# Minibinder design against a CdiI immunity protein domain-containing protein

A tryptophan stands out among the acidic, basic and aliphatic side chains of a helical site on the target, a CdiI immunity protein domain-containing protein. A 63-residue minibinder faces this site with its second and third helices. All structures and binding effects described here are model predictions, not experimental findings.

Target sequence: MPVQKYKKYYTLMFDQNKELFDHFAKIHHGYQADPSAWSDQFHQVGQDIKDVMRDWERRLCSGTERGHYAQYSSKLAEKFWLEIKQEFPLIDEVGLIKKQLAHSRLLKK

Starting binder: NEAEALLKELIAAAGSLSDQEEANMEWKVLKAYRKNRRNKKARRRFRRLWRKYRKQRRRLRQQ

Modelled complex:
Amino acid sequence: MPVQKYKKYYTLMFDQNKELFDHFAKIHHGYQADPSAWSDQFHQVGQDIKDVMRDWERRLCSGTERGHYAQYSSKLAEKFWLEIKQEFPLIDEVGLIKKQLAHSRLLKK
Amino acid sequence: NEAEALLKELIAAAGSLSDQEEANMEWKVLKAYRKNRRNKKARRRFRRLWRKYRKQRRRLRQQ
């Protein structure tokens, strides 16, 4: 491929949602420096961010949905998430802390 | 529209908010913006106002 499909889709995702991703970059930075102070915003905003990322992952993989391309689709998704983790290394923490806090009822409000 | 109204409130409050309060207001603006993204004219007006806000915020933080 002359242009890597996963990089193209990453760039389009970011460009089409620039304000949202710029905001999350600020939240992500705050979370890295002071997790307890930024945890609520990180998990709340991060949940919406992950929804956008999953939507674009689905778009990335839709042209390889069946049969012969199944293994190729899995590798595209893997590389797409590696691109994401270069910018947002803590992205996988979104939702894990929220699940632990859910029994404390902090997120009901 | 709602996103533009909230953004104007955020612009007016700039400089008097803690970092947490600012992030919360910014999130309210962005949530309202995402609800009504089909309208190209509204998106363009919002992006212009958002850039103004980011410039103002940057200028205030450099003081």

Substitutions are always in the binder. Each variant is built on and compared with the reference, the best design up to that point.

## The middle of helix 2

Modeling suggests that with Glu26 to Asp, Leu30 to Ser, Arg34 to Met and Arg37 to Leu, the binder loses much of its affinity. No reliable pose emerges. In the reference, binder Glu26 hydrogen-bonds to target His23 and pairs with target Lys26, while binder Leu30 covers target Glu19 and His23. Shorter side chains may not reach these partners. The replaced arginines also had contacts, with target Leu20 and Asn17 respectively.

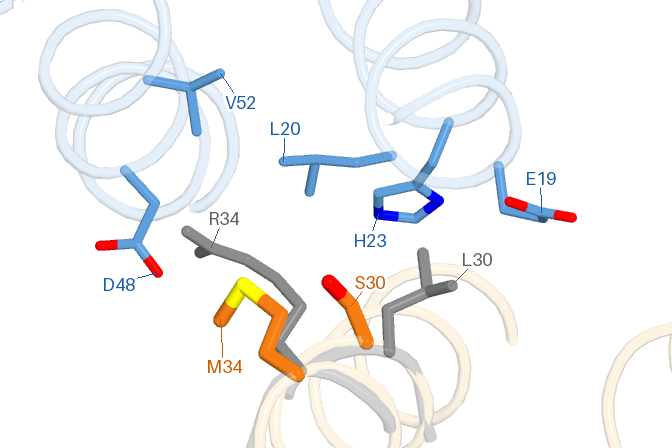
Arg34 to Met and Leu30 to Ser, overlaid on the reference pose near target Glu19, Leu20 and His23, with old side chains gray, new ones orange and target residues blue. Each close-up shows one of several predicted models, with close polar atoms joined by dashes; the text follows the consensus of the predictions, so the two can differ.

Introduced together, Gln20 to Glu, Glu26 to Tyr, Trp27 to Glu and Leu30 to Met give a severely compromised predicted affinity. The model cannot place this variant with confidence. Binder Trp27 normally lies against target Leu20, Val45 and Asp48, so glutamate plausibly both strips away nonpolar surface and brings like charges together. Tyrosine also cannot keep the salt bridge to target Lys26.

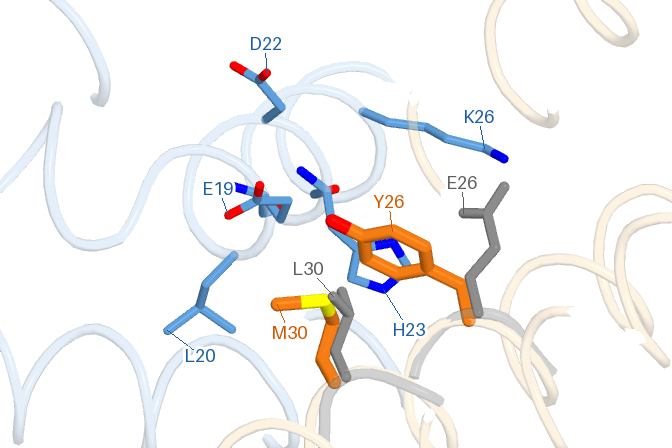
Leu30 to Met and Glu26 to Tyr, overlaid on the reference pose near target Glu19, His23 and Lys26.

## Contacts with target Glu19 and Trp38

Against the target, Ala23 to Pro, Asn24 to Asp, Phe46 to Leu and Arg47 to Glu make for a far worse predicted binder. Its pose is uncertain. Binder Arg47 forms a salt bridge with target Glu19, which charge reversal would turn into repulsion. Proline may also distort helix 2 where binder Ala23 meets target Trp38.

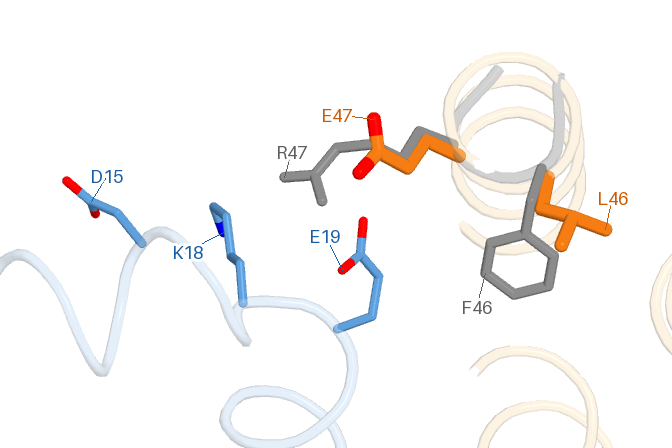
Arg47 to Glu and Phe46 to Leu, overlaid on the reference pose near target Asp15, Lys18 and Glu19.

Grafting Asp19 to Lys, Ala23 to Ile, Arg34 to Tyr and Arg37 to Lys onto the reference loosens its predicted grip. The decline is plain, though milder than the preceding ones, and no dependable pose remains. Binder positions 19 and 23 both touch target Trp38, so a reversed charge and a branched side chain may disturb that patch.

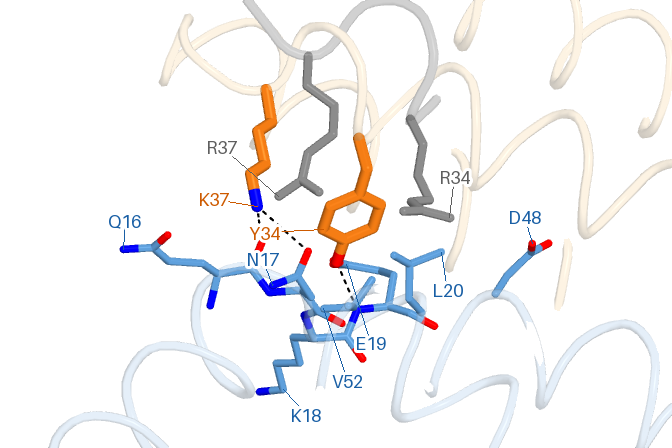
Arg34 to Tyr and Arg37 to Lys near target Asn17, Leu20 and Asp48.

With Ala23 to Ser and Leu30 to Trp, modeling suggests a large loss of affinity. The binding arrangement is unresolved. Serine puts a hydroxyl beside target Trp38, and tryptophan may be too bulky for the space leucine fills against target Glu19 and His23. Either could be responsible.

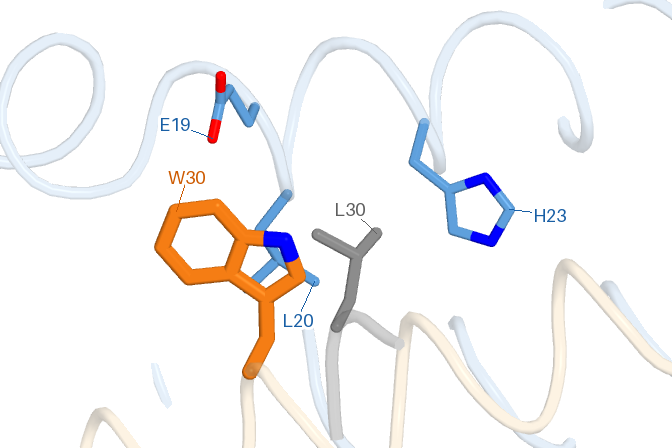
Leu30 to Trp near target Glu19, Leu20 and His23.

## Helix 2 beside target Gln41

Gln20 to Phe, Asn24 to Ser, Trp27 to His and Leu30 to Arg give a sharply reduced predicted affinity. The model settles on no pose. Phenylalanine lacks the amide with which binder Gln20 can hydrogen-bond to target Gln41 and the Ala37 backbone. Histidine and arginine make the neighboring hydrophobic stretch more polar, probably a poor match for target Leu20 and Val45.

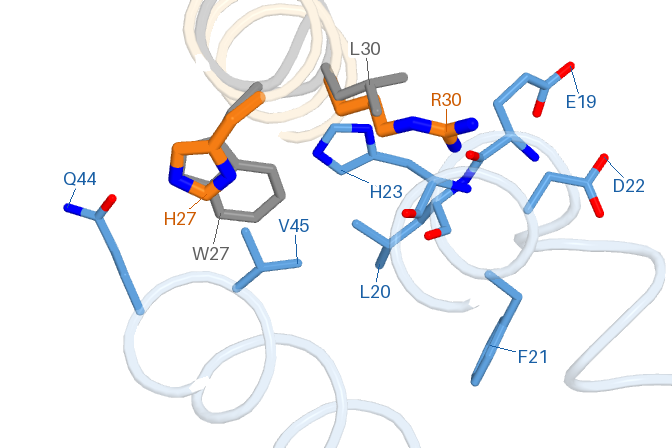
Trp27 to His and Leu30 to Arg, overlaid on the reference pose near target Leu20, His23 and Val45.

Glu9 to Lys, Ala14 to Leu, Asn24 to Ser and Arg59 to Lys make for a far better predicted binder. This variant becomes the reference, and all four substitutions carry forward. Binder Ser24 only grazes target Gln41, as asparagine did, and the other three have no steady target contact before or after.

The interface shifts elsewhere. Binder Trp27 gains contact with target His23, binder Leu30 reaches target Leu20, and binder Arg57 pairs with target Asp22. Binder Gln20 loses its hydrogen bond to target Gln41, and binder Arg34 leaves target Leu20. An indirect effect on helix packing is possible, but the contacts do not reveal which substitution matters.

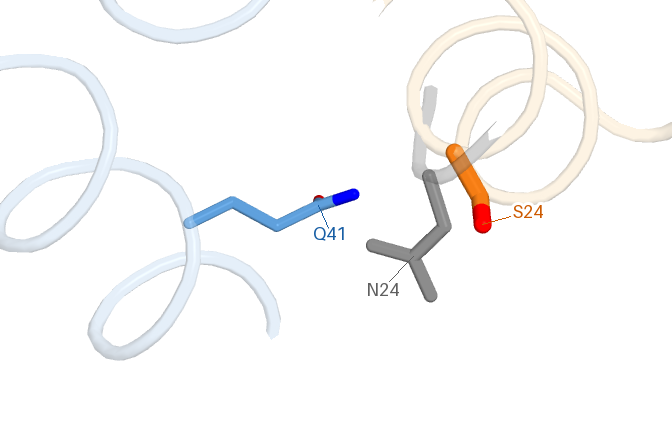
Asn24 to Ser beside target Gln41.

Grafting Ala23 to Ile and Ser24 to Asp onto the new reference greatly weakens its predicted hold. No trustworthy pose results. Isoleucine branches close to the backbone and may crowd target Trp38, while aspartate, a poor mid-helix residue, adds charge near target Gln41. Both appeared in earlier unfavorable variants, but neither is tested alone.

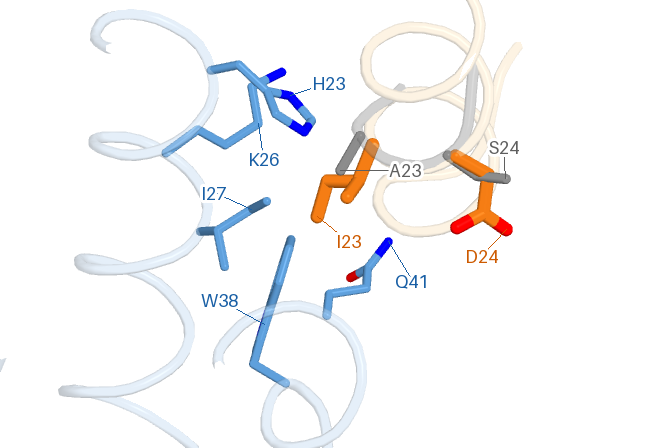
Ala23 to Ile and Ser24 to Asp, overlaid on the reference pose near target Ile27, Trp38 and Gln41.

## The basic face of helix 3

Modeling suggests that with Gln20 to Glu, Phe46 to Tyr, Arg47 to Lys and Arg61 to Ala, affinity falls steeply. The pose is again in doubt. In the reference, binder Phe46 and Arg47 rest against target Glu19, and the arginine also hydrogen-bonds to the backbone of target Gln16. Lysine keeps the charge but may not reproduce that geometry. Glutamate, unlike binder Gln20, cannot donate a side-chain hydrogen bond to the target Ala37 backbone.

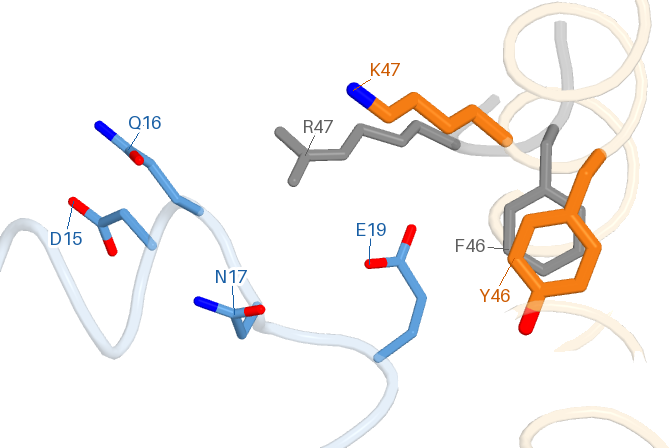
Arg47 to Lys and Phe46 to Tyr near target Asp15, Gln16 and Glu19.

Introduced into the binder, Gln20 to Lys, Arg34 to Asn, Arg54 to Lys and Arg57 to Val give a much lower predicted affinity. The salt bridges from binder positions 54 and 57 to target Asp22 disappear: the lysine sits near the like charge of target Lys26, and the valine has no lasting contact. Binder Asn34 touches target Leu20 instead of pairing with target Asp48. Binder Lys20 only brushes target Ala37 and Gln41, and binder Asp19 leaves target Trp38. These scattered losses probably add up.

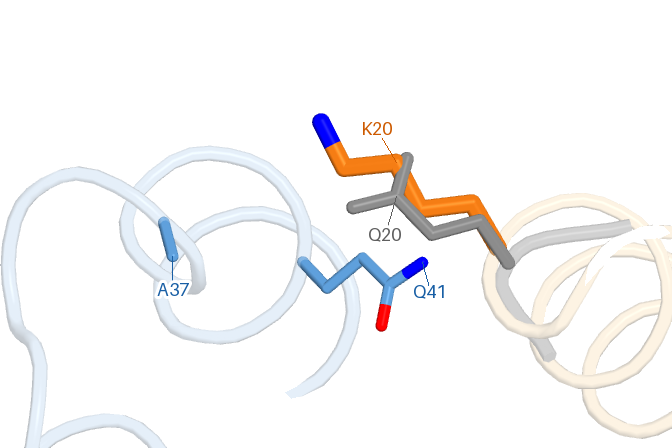
Gln20 to Lys near target Ala37 and Gln41, with the reference binder overlaid on the variant's pose.

## The patch around target Trp38

Ala23 to Leu and Arg34 to Leu make for an essentially unchanged predicted binder. The reference stays. Binder Leu23 keeps contact with target Trp38 and adds target His23, Lys26 and Ile27, so a larger side chain can fit here. However, binder Asp19 and Gln20 lose touch with that tryptophan, and the hydrogen bond to target Ala37 goes. Binder Leu34 meets target Leu20, while binder Lys31 takes over the salt bridge to target Asp48. Gains and losses appear to cancel.

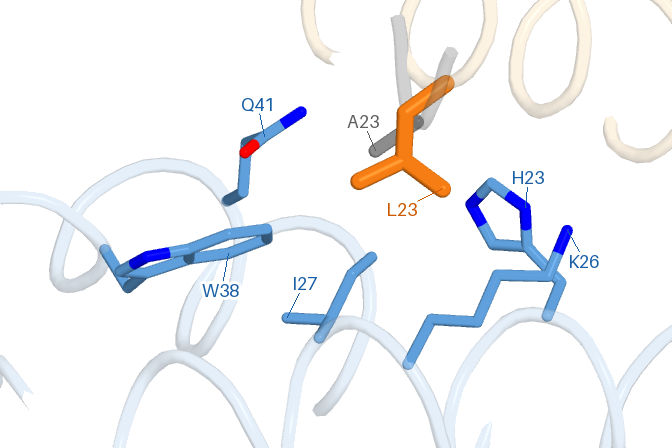
Ala23 to Leu near target His23, Lys26, Ile27 and Trp38.

Grafting Asp19 to Met and Gln20 to Ile onto the reference improves its predicted grip. Both carry forward into the new reference. Binder Met19 touches target Lys26 as well as Trp38. Binder Ile20 trades the hydrogen bond to target Ala37 for close packing against it, retains contact with target Trp38, and hydrogen-bonds through its own backbone to target Gln41. Nonpolar side chains likely suit the indole and methyl surfaces here, outweighing the lost bond from binder Arg47 to target Gln16.

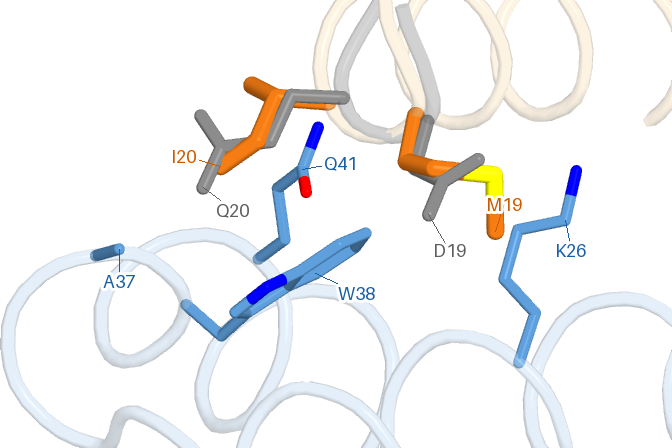
Gln20 to Ile and Asp19 to Met near target Lys26, Ala37, Trp38 and Gln41.

With Met19 to Lys, Ile20 to Leu, Ala23 to Leu and Arg34 to Gln, modeling suggests a major loss of affinity. No clear pose emerges. Lysine puts a positive charge where methionine touched target Lys26, and glutamine cannot form the salt bridge to target Asp48. Binder Leu23 was tolerated earlier, but with different neighbors.

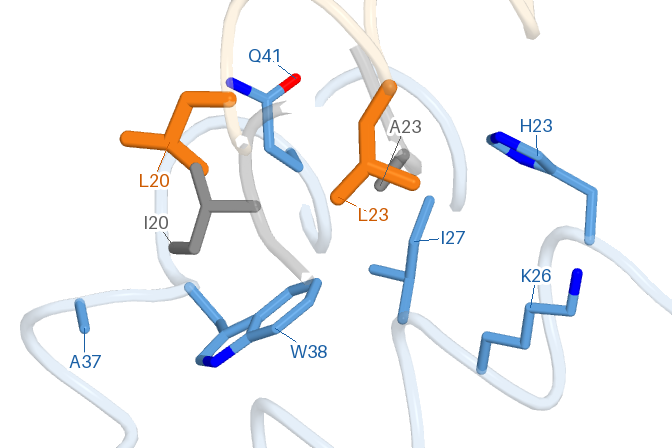
Ala23 to Leu and Ile20 to Leu near target Ile27, Ala37 and Trp38.

Met19 to Leu and Ala23 to Arg give a heavily compromised predicted affinity. The model cannot seat the variant reliably. Both positions face target Trp38. Arginine would bring bulk and positive charge close to target Lys26, and leucine may lack methionine's flexible reach.

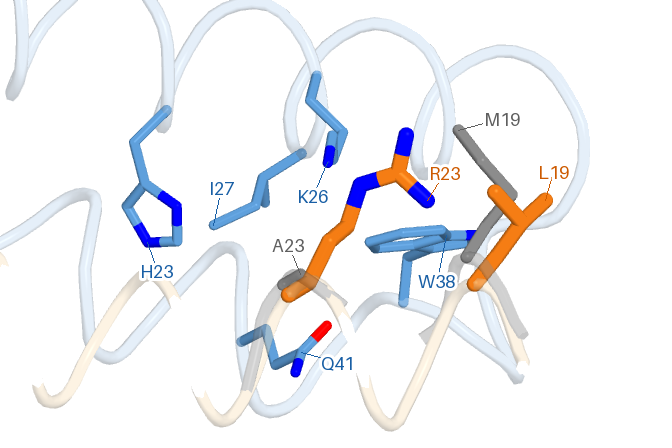
Ala23 to Arg and Met19 to Leu, overlaid on the reference pose near target Lys26, Ile27 and Trp38.

## Contacts around target Glu19 and His23

Ile20 to Leu and Phe46 to Arg make for a much poorer predicted binder. Binder Leu20 still lies against target Ala37 and Trp38, but the backbone hydrogen bond to target Gln41 is gone. Binder Arg46 forms a salt bridge with target Glu19, replacing the phenylalanine's packing, and binder Arg47 no longer nestles against that glutamate. The new ion pair does not appear to compensate, though these modest changes only partly explain so large a drop.

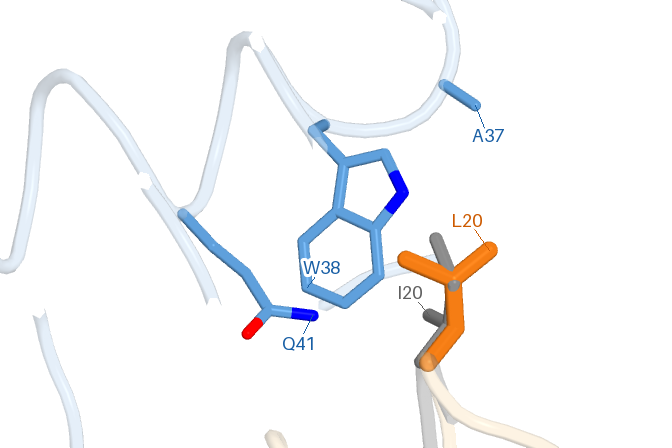
Ile20 to Leu near target Ala37, Trp38 and Gln41.

Grafting Glu26 to Asn and Leu30 to Asn onto the reference greatly loosens its predicted grip. The pose becomes indeterminate. Asparagine cannot supply the salt bridge to target Lys26 or match leucine's nonpolar cover of target Glu19, Leu20 and His23. Both substitutions may also weaken the helix.

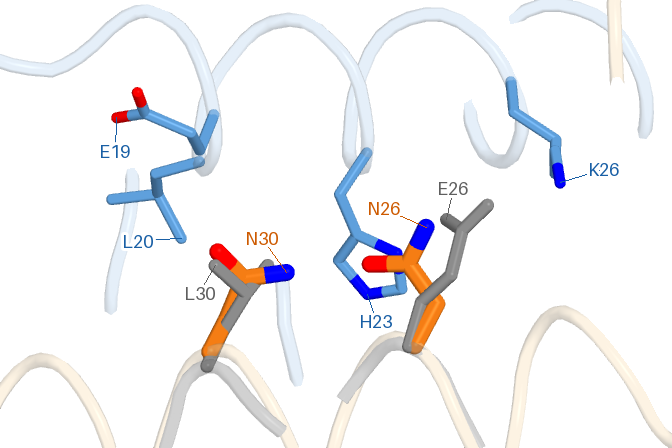
Leu30 to Asn and Glu26 to Asn, overlaid on the reference pose near target Leu20, His23 and Lys26.

Modeling suggests that with Glu26 to Met and Arg47 to Tyr, the binder loses much of its affinity. No convincing pose remains. The substitutions remove the charges that pair with target Lys26 and Glu19, and put at risk hydrogen bonds to target His23 and the Asp15 backbone. Bulk alone seems unable to replace them.

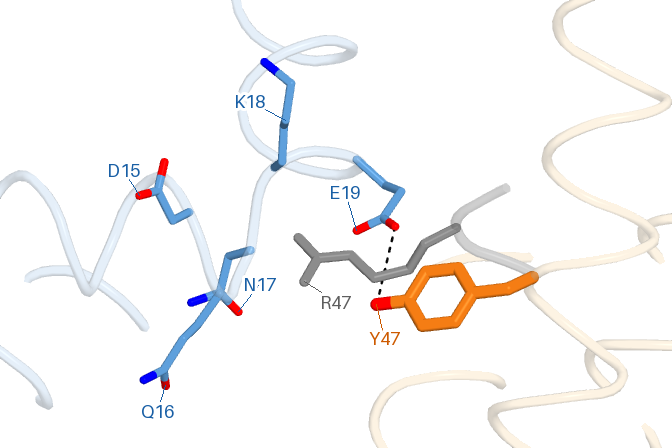
Arg47 to Tyr near target Asp15, Gln16 and Glu19.

## The complete interface

The best design combines Glu9 to Lys, Ala14 to Leu, Asp19 to Met, Gln20 to Ile, Asn24 to Ser and Arg59 to Lys. It is predicted to bind far better than the starting binder, with a confidently modeled interface.

Final binder: NEAEALLKKLIAALGSLSMIEEASMEWKVLKAYRKNRRNKKARRRFRRLWRKYRKQRRKLRQQ

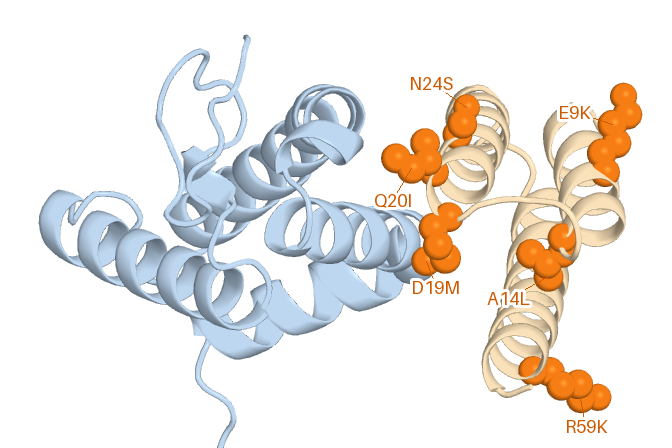
The final complex, with the target pale blue, the binder pale orange and side chains that differ from the start as orange spheres.

## What the target wants

The predictions favor nonpolar side chains around target Trp38: methionine at binder position 19, isoleucine at 20 and alanine at 23, where leucine is tolerated in one setting. They also favor keeping binder Trp27 and Leu30 over target Leu20 and His23, with the tryptophan extending to target Val45.

Complementary charges surround this core. Binder Glu22 and Glu26 pair with target Lys26, and binder Arg47 with target Glu19, against which binder Phe46 and Trp50 also rest. Binder Arg54 and Arg57 pair with target Asp22. Binder Arg34 pairs with target Asp48, although binder Lys31 can stand in. The substitutions at binder positions 9, 14, 24 and 59 are favored as a set, despite little direct contact.

The predictions disfavor variants that put positive charge at binder positions 19, 20 or 23, replace binder Glu26, Trp27 or Leu30, or swap the interface arginines of helix 3, even for lysine. Because every variant changes several residues, these preferences are inferences from combinations.